# Fitting a nanobody to Na(+)-translocating NADH-quinone reductase subunit B

The binder covers a surface made of a polar loop and a neighbouring helix, with exposed leucines between them. The target is Na(+)-translocating NADH-quinone reductase subunit B from Alteromonadales, possibly just one domain of it, and the binder is a nanobody. All structures and outcomes here are computed, not measured.

Target sequence: MEVTMQLSEIKLAISQQTKHPTIISYADSNHYLLGVEDLRGNFYSVRNKAGKQLSLHSIKQAEVLLKQQGIHYAMIEIQTAYDEMIGNSSASHYHYRVEF

Starting nanobody: EVQLVESGGGLVQPGGSLRLSCAASGFTISTYDMAWFRQAPGKEREGVSGINFNLDVIYYADSVKGRFTISSDNAKNTVYLQMNSLRPEDTAVYYCARGADDEPIIDDEGLVDYWGKGTLVTVSS

This is the structural model for those sequences.
């Protein structure tokens, strides 16, 4: 059972440093998700009020949204279409931090 | 029929202010991403500001943050752009744009499904 995440909830969710703002990049589909990731690697994606998952076309768009929430960094997680197909969302994938 | 009609453009001195309006018809603005773009002579059209009601977010280009304010009057189905501390480099045709509620436009023209005709803003000493 996944918890629904609103964009406005990210700052509170990361405040105790057990979750980090996270952008998932699916390199082969030009498809980016925004949310938070906990220390166990679980990802909680942002959805709009209608329950639609937020889907972006660039890391820059995610940065703009985070800045509006007062957040100036994120972890970028690179995933593949294969990982998405088999449901593998793991902290063992390449991560890097960006500041903006 | 979906229509976006911009108004409020004109000639203003540097440091001055203008308020642009985008009157929407044929849809309800509160179910879409609504944005302002601008195109200066000889330049590519660029995103200025937007409001997405379903994400409850307002966003700005870095070049206008602190000087421009986007707002709406949902009862009038109208989006506004208050432009303060205007500079000559703000001279452009300003366009109202609409996009889907789950993909905020944020400077990506490919996400725009309807454009207004534009209103000219000239900032000149």
């Amino acid at each position: 059972m996944e918890v629904t995440m609103q964009l406005s909830e990210i700052k509170l969710a990361i405040s105790q440093q057990t979750k980090h703002p996270t952008i998932i990049s699916y390199a082969d589909s030009n498809h980016y998700l925004l949310g938070v990731e906990d220390l166990r690697g679980n990802f909680y994606s942002v959805r709009n009020k209608a329950g639609k998952q937020l889907s972006l076309h660039s890391i820059k768009q995610a940065e703009v949204l985070l800045k509006q929430q007062g957040i100036h960094y994120a972890m970028i997680e690179i995933q593949t279409a294969y990982d998405e197909m088999i449901g593998n969302s793991s902290a063992s994938h390449y991560h890097y931090r960006v500041e903006f | 029929e979906v229509q976006l009609v911009e108004s409020g453009g004109g000639l203003v001195q540097p440091g001055g202010s203008l308020r642009l309006s985008c009157a929407a018809s044929g849809f309800t603005i509160s179910t879409y991403d609504m944005a302002w773009f601008r195109q200066a002579p000889g330049k590519e059209r660029e995103g200025v500001s937007g409001i997405n009601f379903n994400l409850d977010v307002i966003y700005y280009a870095d070049s206008v943050k602190g000087r421009f304010t986007i707002s709406s009057d949902n009862a009038k189905n109208t989006v506004y752009l208050q432009m303060n501390s205007l500079r000559p480099e703000d001279t452009a045709v300003y366009y109202c744009a609409r996009g889907a509620d789950d993909e905020p436009i944020i400077d990506d023209e490919g996400l725009v499904d309807y454009w207004g005709k534009g209103t000219l803003v000239t900032v000149s000493s």

Numbering runs sequentially along each chain, not by an antibody scheme. Every swap is in the binder and is made on the best design so far, against which it is judged.

## CDR3 around the target's H57

Does I29F/D33E/A100R/E103T compromise predicted binding relative to the start? No, it's an improvement, and all four swaps carry forward. In CDR3, E103 lay against the target's H57; the shorter T103 also packs on the target's L56 and hydrogen-bonds to its Q61. Threonine's methyl and hydroxyl plausibly suit this mixed surface, though the credit cannot be divided. R100 only grazes the target's H57, and CDR1 positions 29 and 33 make no lasting contact before or after.

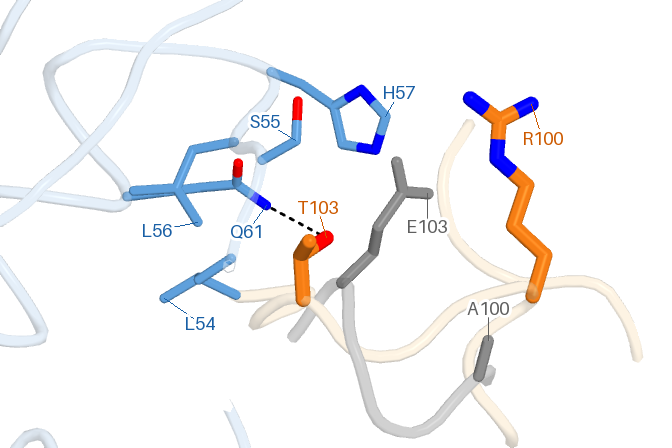
E103T and A100R near the target's L56, H57 and Q61, with old side chains gray, new ones orange and target residues blue. Dashes in these pictures mark polar contacts in a single prediction; only those that persist from model to model count as bonds in the text.

Is the D101Q/T103G variant a poorer predicted binder than the best design so far? Yes, a poorer one. Q101 keeps the aspartate's hydrogen bond to the target's H57, but G103 has no side chain to pack there or bond to the target's Q61, a likely cost.

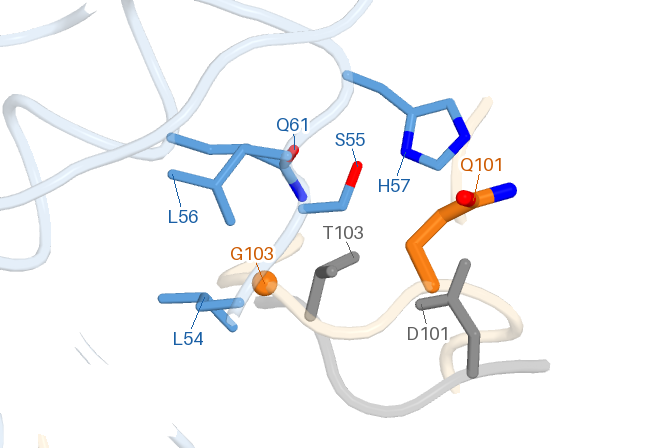
T103G and D101Q beside the target's L56, H57 and Q61.

Does R100S/D101T/D102N/L111M raise predicted binding? It doesn't; it lowers it sharply, leaving no reliable pose. In the best design so far, D102 hydrogen-bonds to the target's N48 and forms a salt bridge with its K52, while the other three CDR3 residues meet its H57. Neutral asparagine cannot make that bridge, which may be part of the problem.

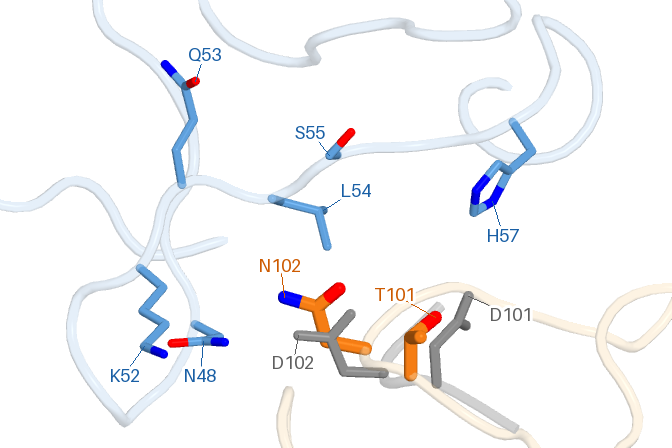
D102N and D101T with the target's N48, K52 and H57.

## CDR2 and CDR3 across the leucines and helix

Does L55T/V57I compromise modelled binding? Yes, severely, and the binder cannot be placed with confidence. In CDR2, L55 normally rests on the target's N48, L54 and L65, and V57 on its L65 and Q68. Threonine offers less nonpolar surface and isoleucine needs more room, so either could upset this fit.

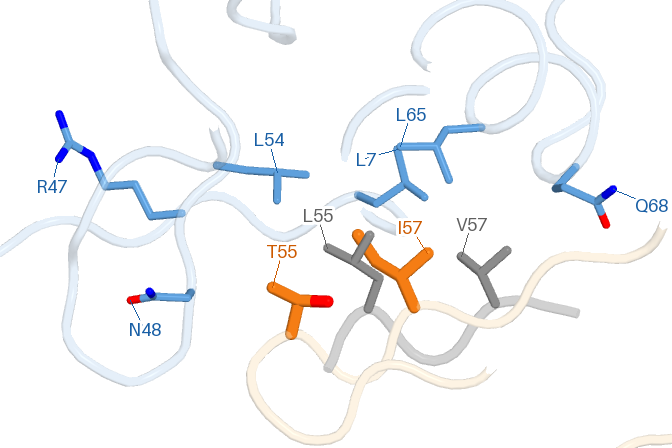
L55T and V57I among the target's N48, L54, L65 and Q68.

Is T103R/L111S expected to be a poorer binder? Yes, a much poorer one. R103 still packs on the target's L56 and H57, but hydrogen-bonds to H57 instead of Q61. The small S111 hardly reaches the histidine that leucine covered, and the binder's D101 hydrogen bond and D102 salt bridge disappear.

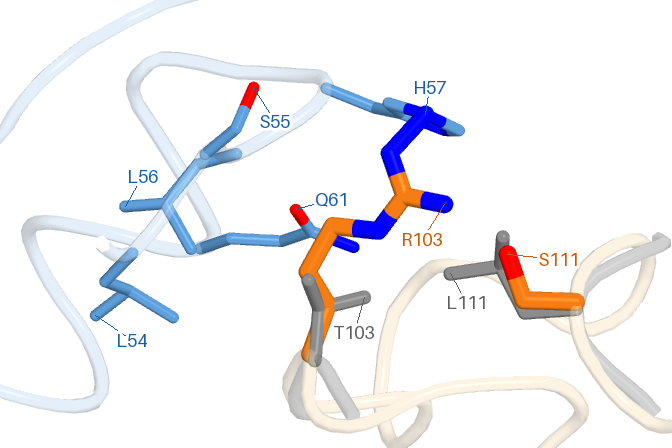
T103R and L111S near the target's L56, H57 and Q61.

Does N54D/D56E/T103Y/L111S raise modelled binding? No, it falls a long way. In CDR2, D54 still bonds to the target's K49 backbone and adds contact with its N48, while E56 keeps the K49 salt bridge. The trouble more likely lies in CDR3, where bulky Y103 leaves the target's L56 and Q61 for S55, and S111 again loosens its hold on H57.

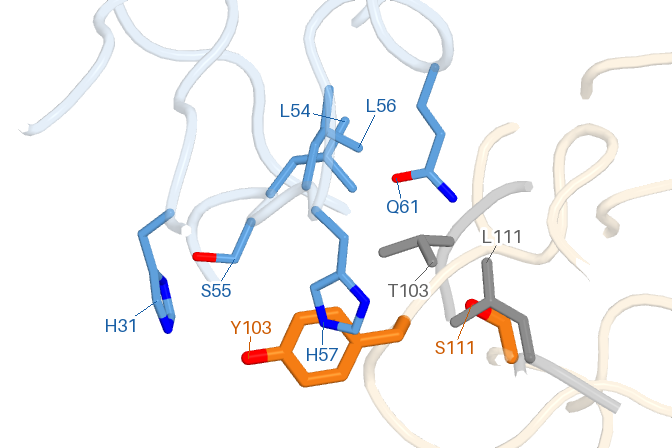
T103Y and L111S with the target's S55, L56, H57 and Q61.

Does D56E/I106Y compromise predicted binding? Yes, heavily. The binder's I106 spanned K60, Q61 and V64 on the target's helix, whereas tyrosine keeps only V64, suggesting that a flat ring fits less well. E56 still lies along the target's K49, without the salt bridge.

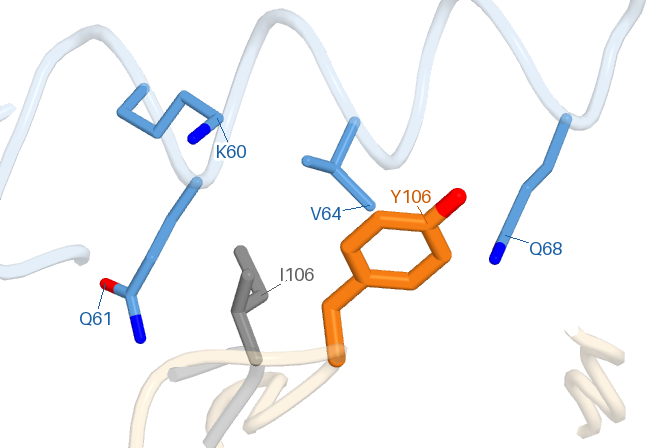
I106Y beside the target's K60, Q61 and V64.

Is V57F/Y59D a poorer binder in the prediction? Yes, by a wide margin. F57 adds the target's V64 to valine's contacts, but D59 scarcely reaches that same residue, which tyrosine covered. A short, charged side chain is probably an unsuitable partner for a nonpolar one.

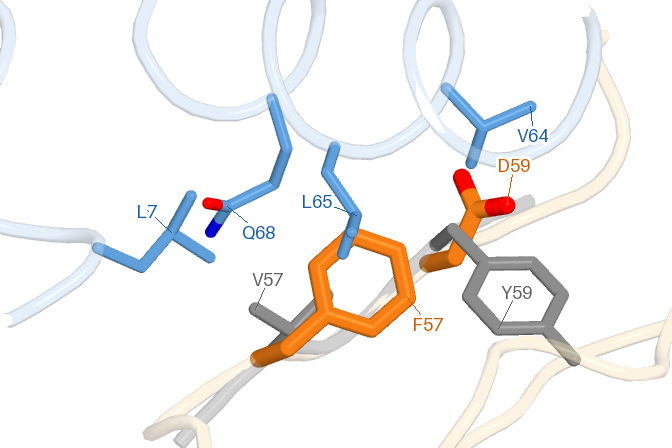
V57F and Y59D facing the target's V64, L65 and Q68.

Does I58Y/P104T raise expected binding? It doesn't; it lowers it greatly, and no dependable pose emerges. The binder's I58 only brushed the target's Q68, but P104 packed on its L65 and made a backbone hydrogen bond to its Q61. Proline's rigid ring may hold CDR3 in shape for both contacts.

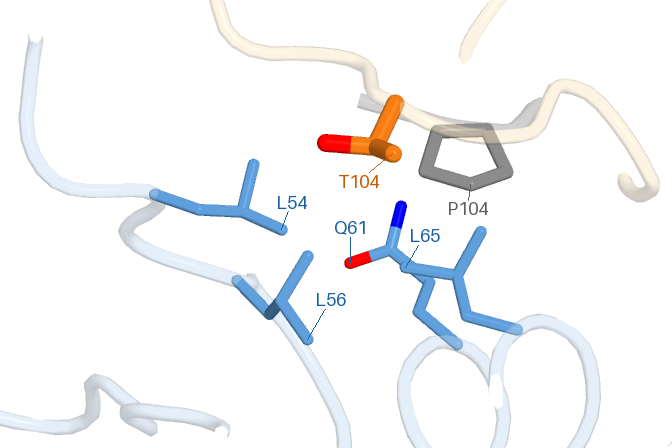
P104T, laid onto the earlier design's pose, near the target's L56, Q61 and L65.

## The target's N48 loop and the adjoining surface

Does N54L/I105V compromise predicted binding? No, it improves it, and both swaps are kept. The binder's new L54 preserves the backbone-to-backbone hydrogen bond with the target's K49 and adds packing on its N48. That packing may help, but an indirect effect from CDR3 position 105, which has no steady contact in either form, remains possible.

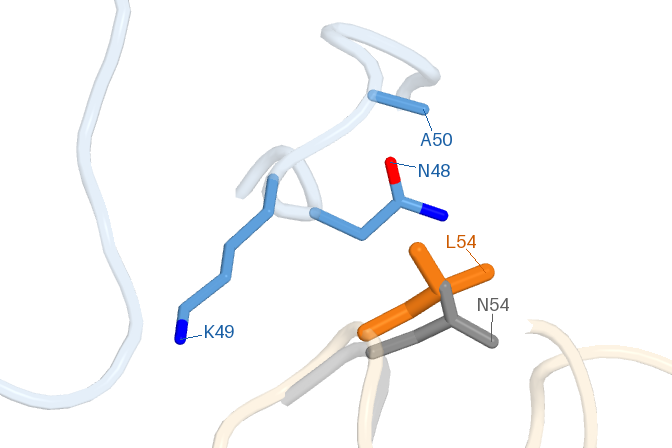
N54L beside the target's N48, K49 and A50.

Is F53V/L55F/T103E/L111R a poorer modelled binder than this new best? Yes, far poorer, and the pose shifts. F55 leaves the target's L65 and spreads along its loop, while V53 loses phenylalanine's faint contact with K49. E103 and R111 both hydrogen-bond to the target's H57, but the bond from position 103 to Q61 goes, as do CDR2's bonds to K49. The new contacts apparently cannot make up for the old.

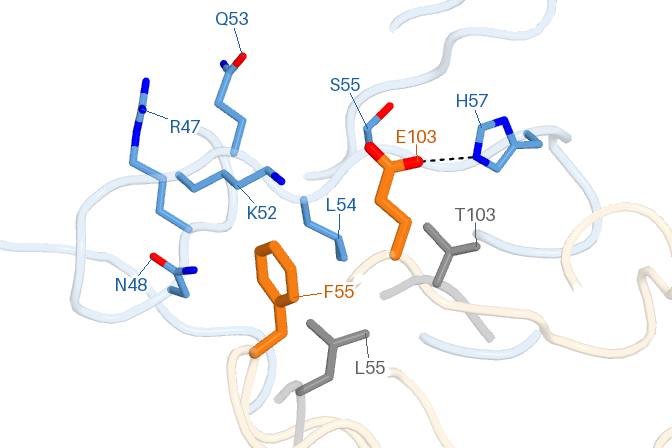
L55F and T103E with the target's N48, K52, L54 and H57.

Does F53D/L54N/I58T/T103F raise predicted binding? No, it drops steeply. D53 gains a backbone hydrogen bond to the target's K49, N54 keeps leucine's contacts, and T58 stays marginal at its Q68. The clearest loss is at F103, which has no hydroxyl for the target's Q61 and packs only on its L56.

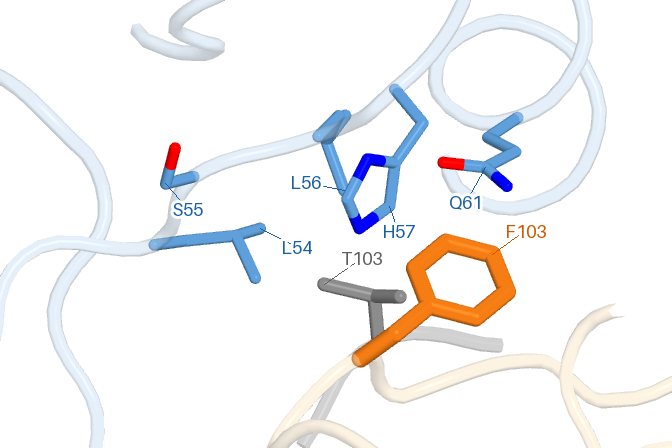
T103F near the target's L56, H57 and Q61.

Does V57L/D102Y/T103Q/L111S compromise expected binding? Yes, drastically, with no trustworthy pose. The swaps remove the acid that paired with the target's K52 and alter side chains that met its helix and H57, so no single cause stands out.

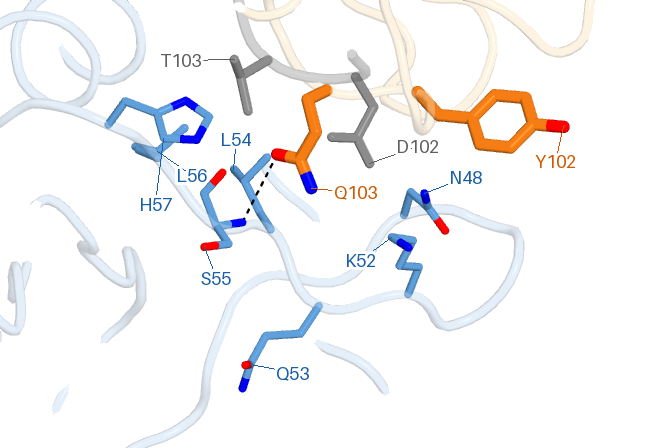
T103Q and D102Y with the target's N48, K52, L56 and H57.

## Along the helix and back to the loop

Is Y59D/L111V predicted to be a poorer binder? Yes, considerably poorer. Both replacements are shorter: D59 nearly loses the target's V64, and V111 only skims its H57 and Q61. The binder's I106 also comes off Q61 and V64, suggesting that these contacts support one another.

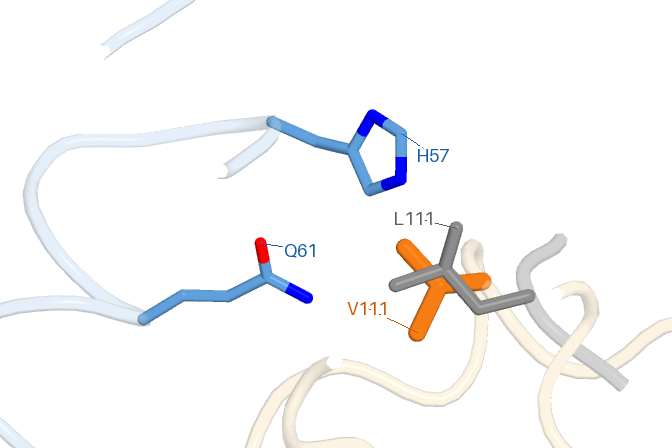
L111V beside the target's H57 and Q61.

Does D102F/P104L raise modelled binding? It doesn't; it lowers it substantially, and the placement becomes uncertain. Phenylalanine cannot reproduce the polar bonds to the target's N48 and K52, and leucine lacks the backbone constraint that proline supplied beside its L65. Either loss could matter.

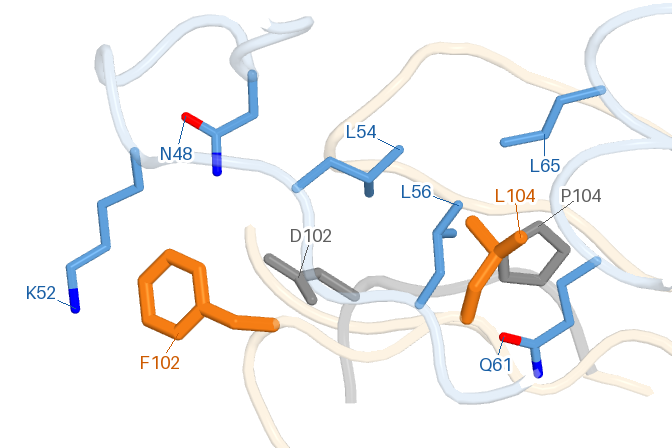
P104L and D102F among the target's N48, K52, Q61 and L65.

Does P104R/I106M compromise predicted binding? Yes, badly, again without a credible pose. Both original residues sat on the target's helix. A long, charged arginine seems ill suited to the target's L65, and flexible methionine may not reproduce isoleucine's fit across K60, Q61 and V64.

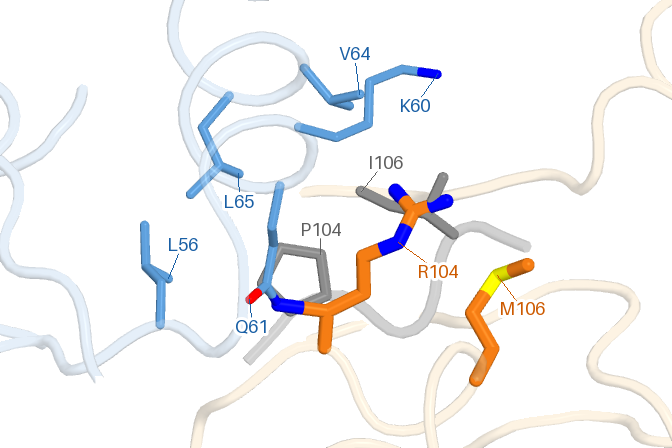
P104R and I106M facing the target's K60, Q61, V64 and L65.

Is F53W/V57I/Y59F/L111K expected to be a poorer binder? Yes, much poorer, with no convincing placement. The swaps add bulk near the target's K49 and L65, remove a hydroxyl near its V64, and put a charge by its H57. V57I also appeared in an earlier design that lost its pose, but it is never tested alone.

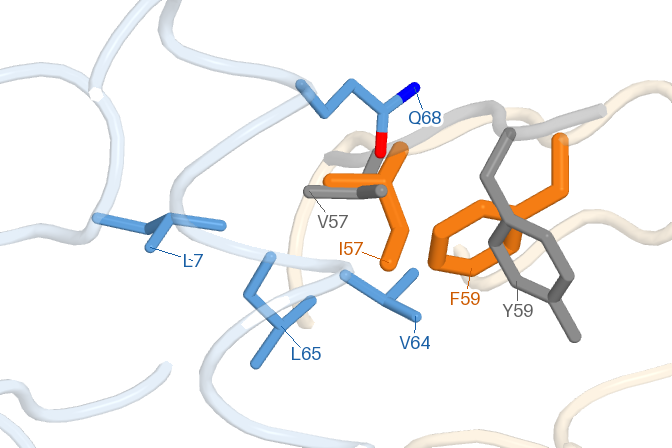
V57I and Y59F near the target's V64, L65 and Q68.

Does V57L/T103D raise predicted binding? No, it lowers it. L57 keeps valine's contacts with the target's L65 and Q68, but D103 trades L56, H57 and Q61 for S55. Aspartate is near threonine in size, so the result hints that chemistry matters here too.

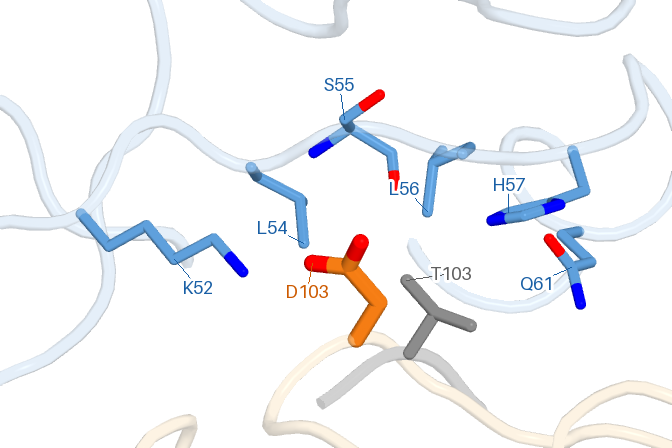
T103D with the target's S55, L56, H57 and Q61.

Does L54G/D56E compromise modelled binding? No, it's an improvement, and both swaps stay. G54 gives up packing on the target's N48 but keeps the backbone bond to its K49, and E56 lies along K49 without a salt bridge. The binder's S30 and F53 gain backbone hydrogen bonds to that lysine, and T31 packs against it. Glycine may let CDR1 and CDR2 settle around K49, since D56E brought no such contacts in earlier designs.

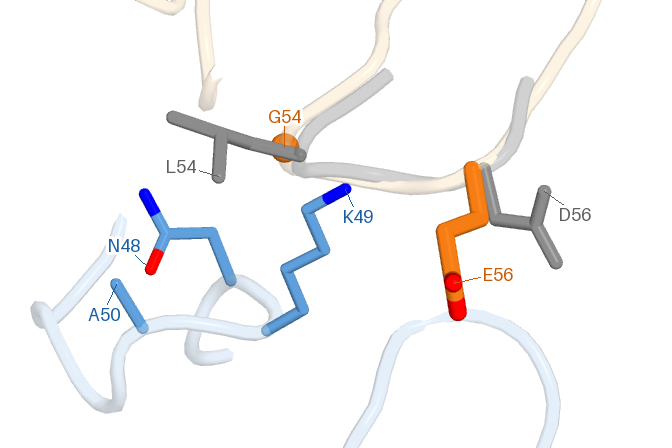
L54G and D56E beside the target's N48, K49 and A50.

## The whole interface

This last design is the best overall. It carries I29F/D33E/N54G/D56E/A100R/E103T/I105V, has a confidently modelled interface and is predicted to bind far better than the start.

Final nanobody: EVQLVESGGGLVQPGGSLRLSCAASGFTFSTYEMAWFRQAPGKEREGVSGINFGLEVIYYADSVKGRFTISSDNAKNTVYLQMNSLRPEDTAVYYCARGRDDTPVIDDEGLVDYWGKGTLVTVSS

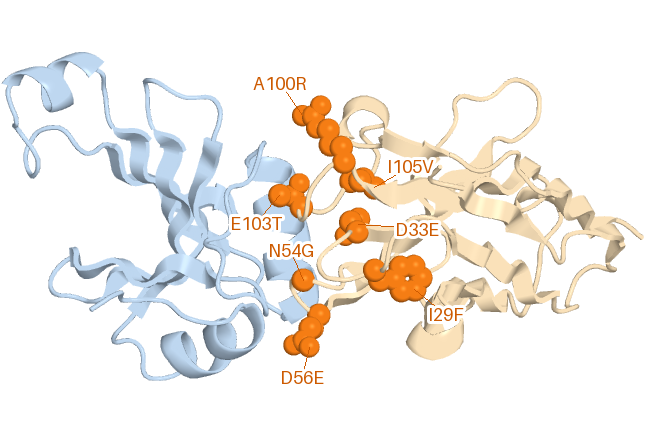
The final complex, with the target pale blue, the binder pale orange and side chains that differ from the start as orange spheres.

Because swaps always come in groups, the preferences of individual positions are inferences. At the target's loop, the predictions favor backbone hydrogen bonds around K49, with glycine at binder position 54 and glutamate alongside at 56; a salt bridge to K49 appears dispensable. They also favor aspartate at binder position 102, facing the target's N48 and K52.

Around the target's L56, H57 and Q61, they favor threonine at 103, small enough to fit and able to both pack and hydrogen-bond. The binder's D101 supplies a hydrogen bond to H57, and its L111 supplies nonpolar cover. Across the target's L54 and helix, the favored binder residues are largely hydrophobic: L55, V57, Y59, a rigid P104 and a branched I106.

The predictions weigh against replacing D102 or P104, since every design that does so loses a reliable pose. They also disfavor glycine, charged or bulky residues at 103, shorter or charged ones at 111, and an acid opposite the target's V64.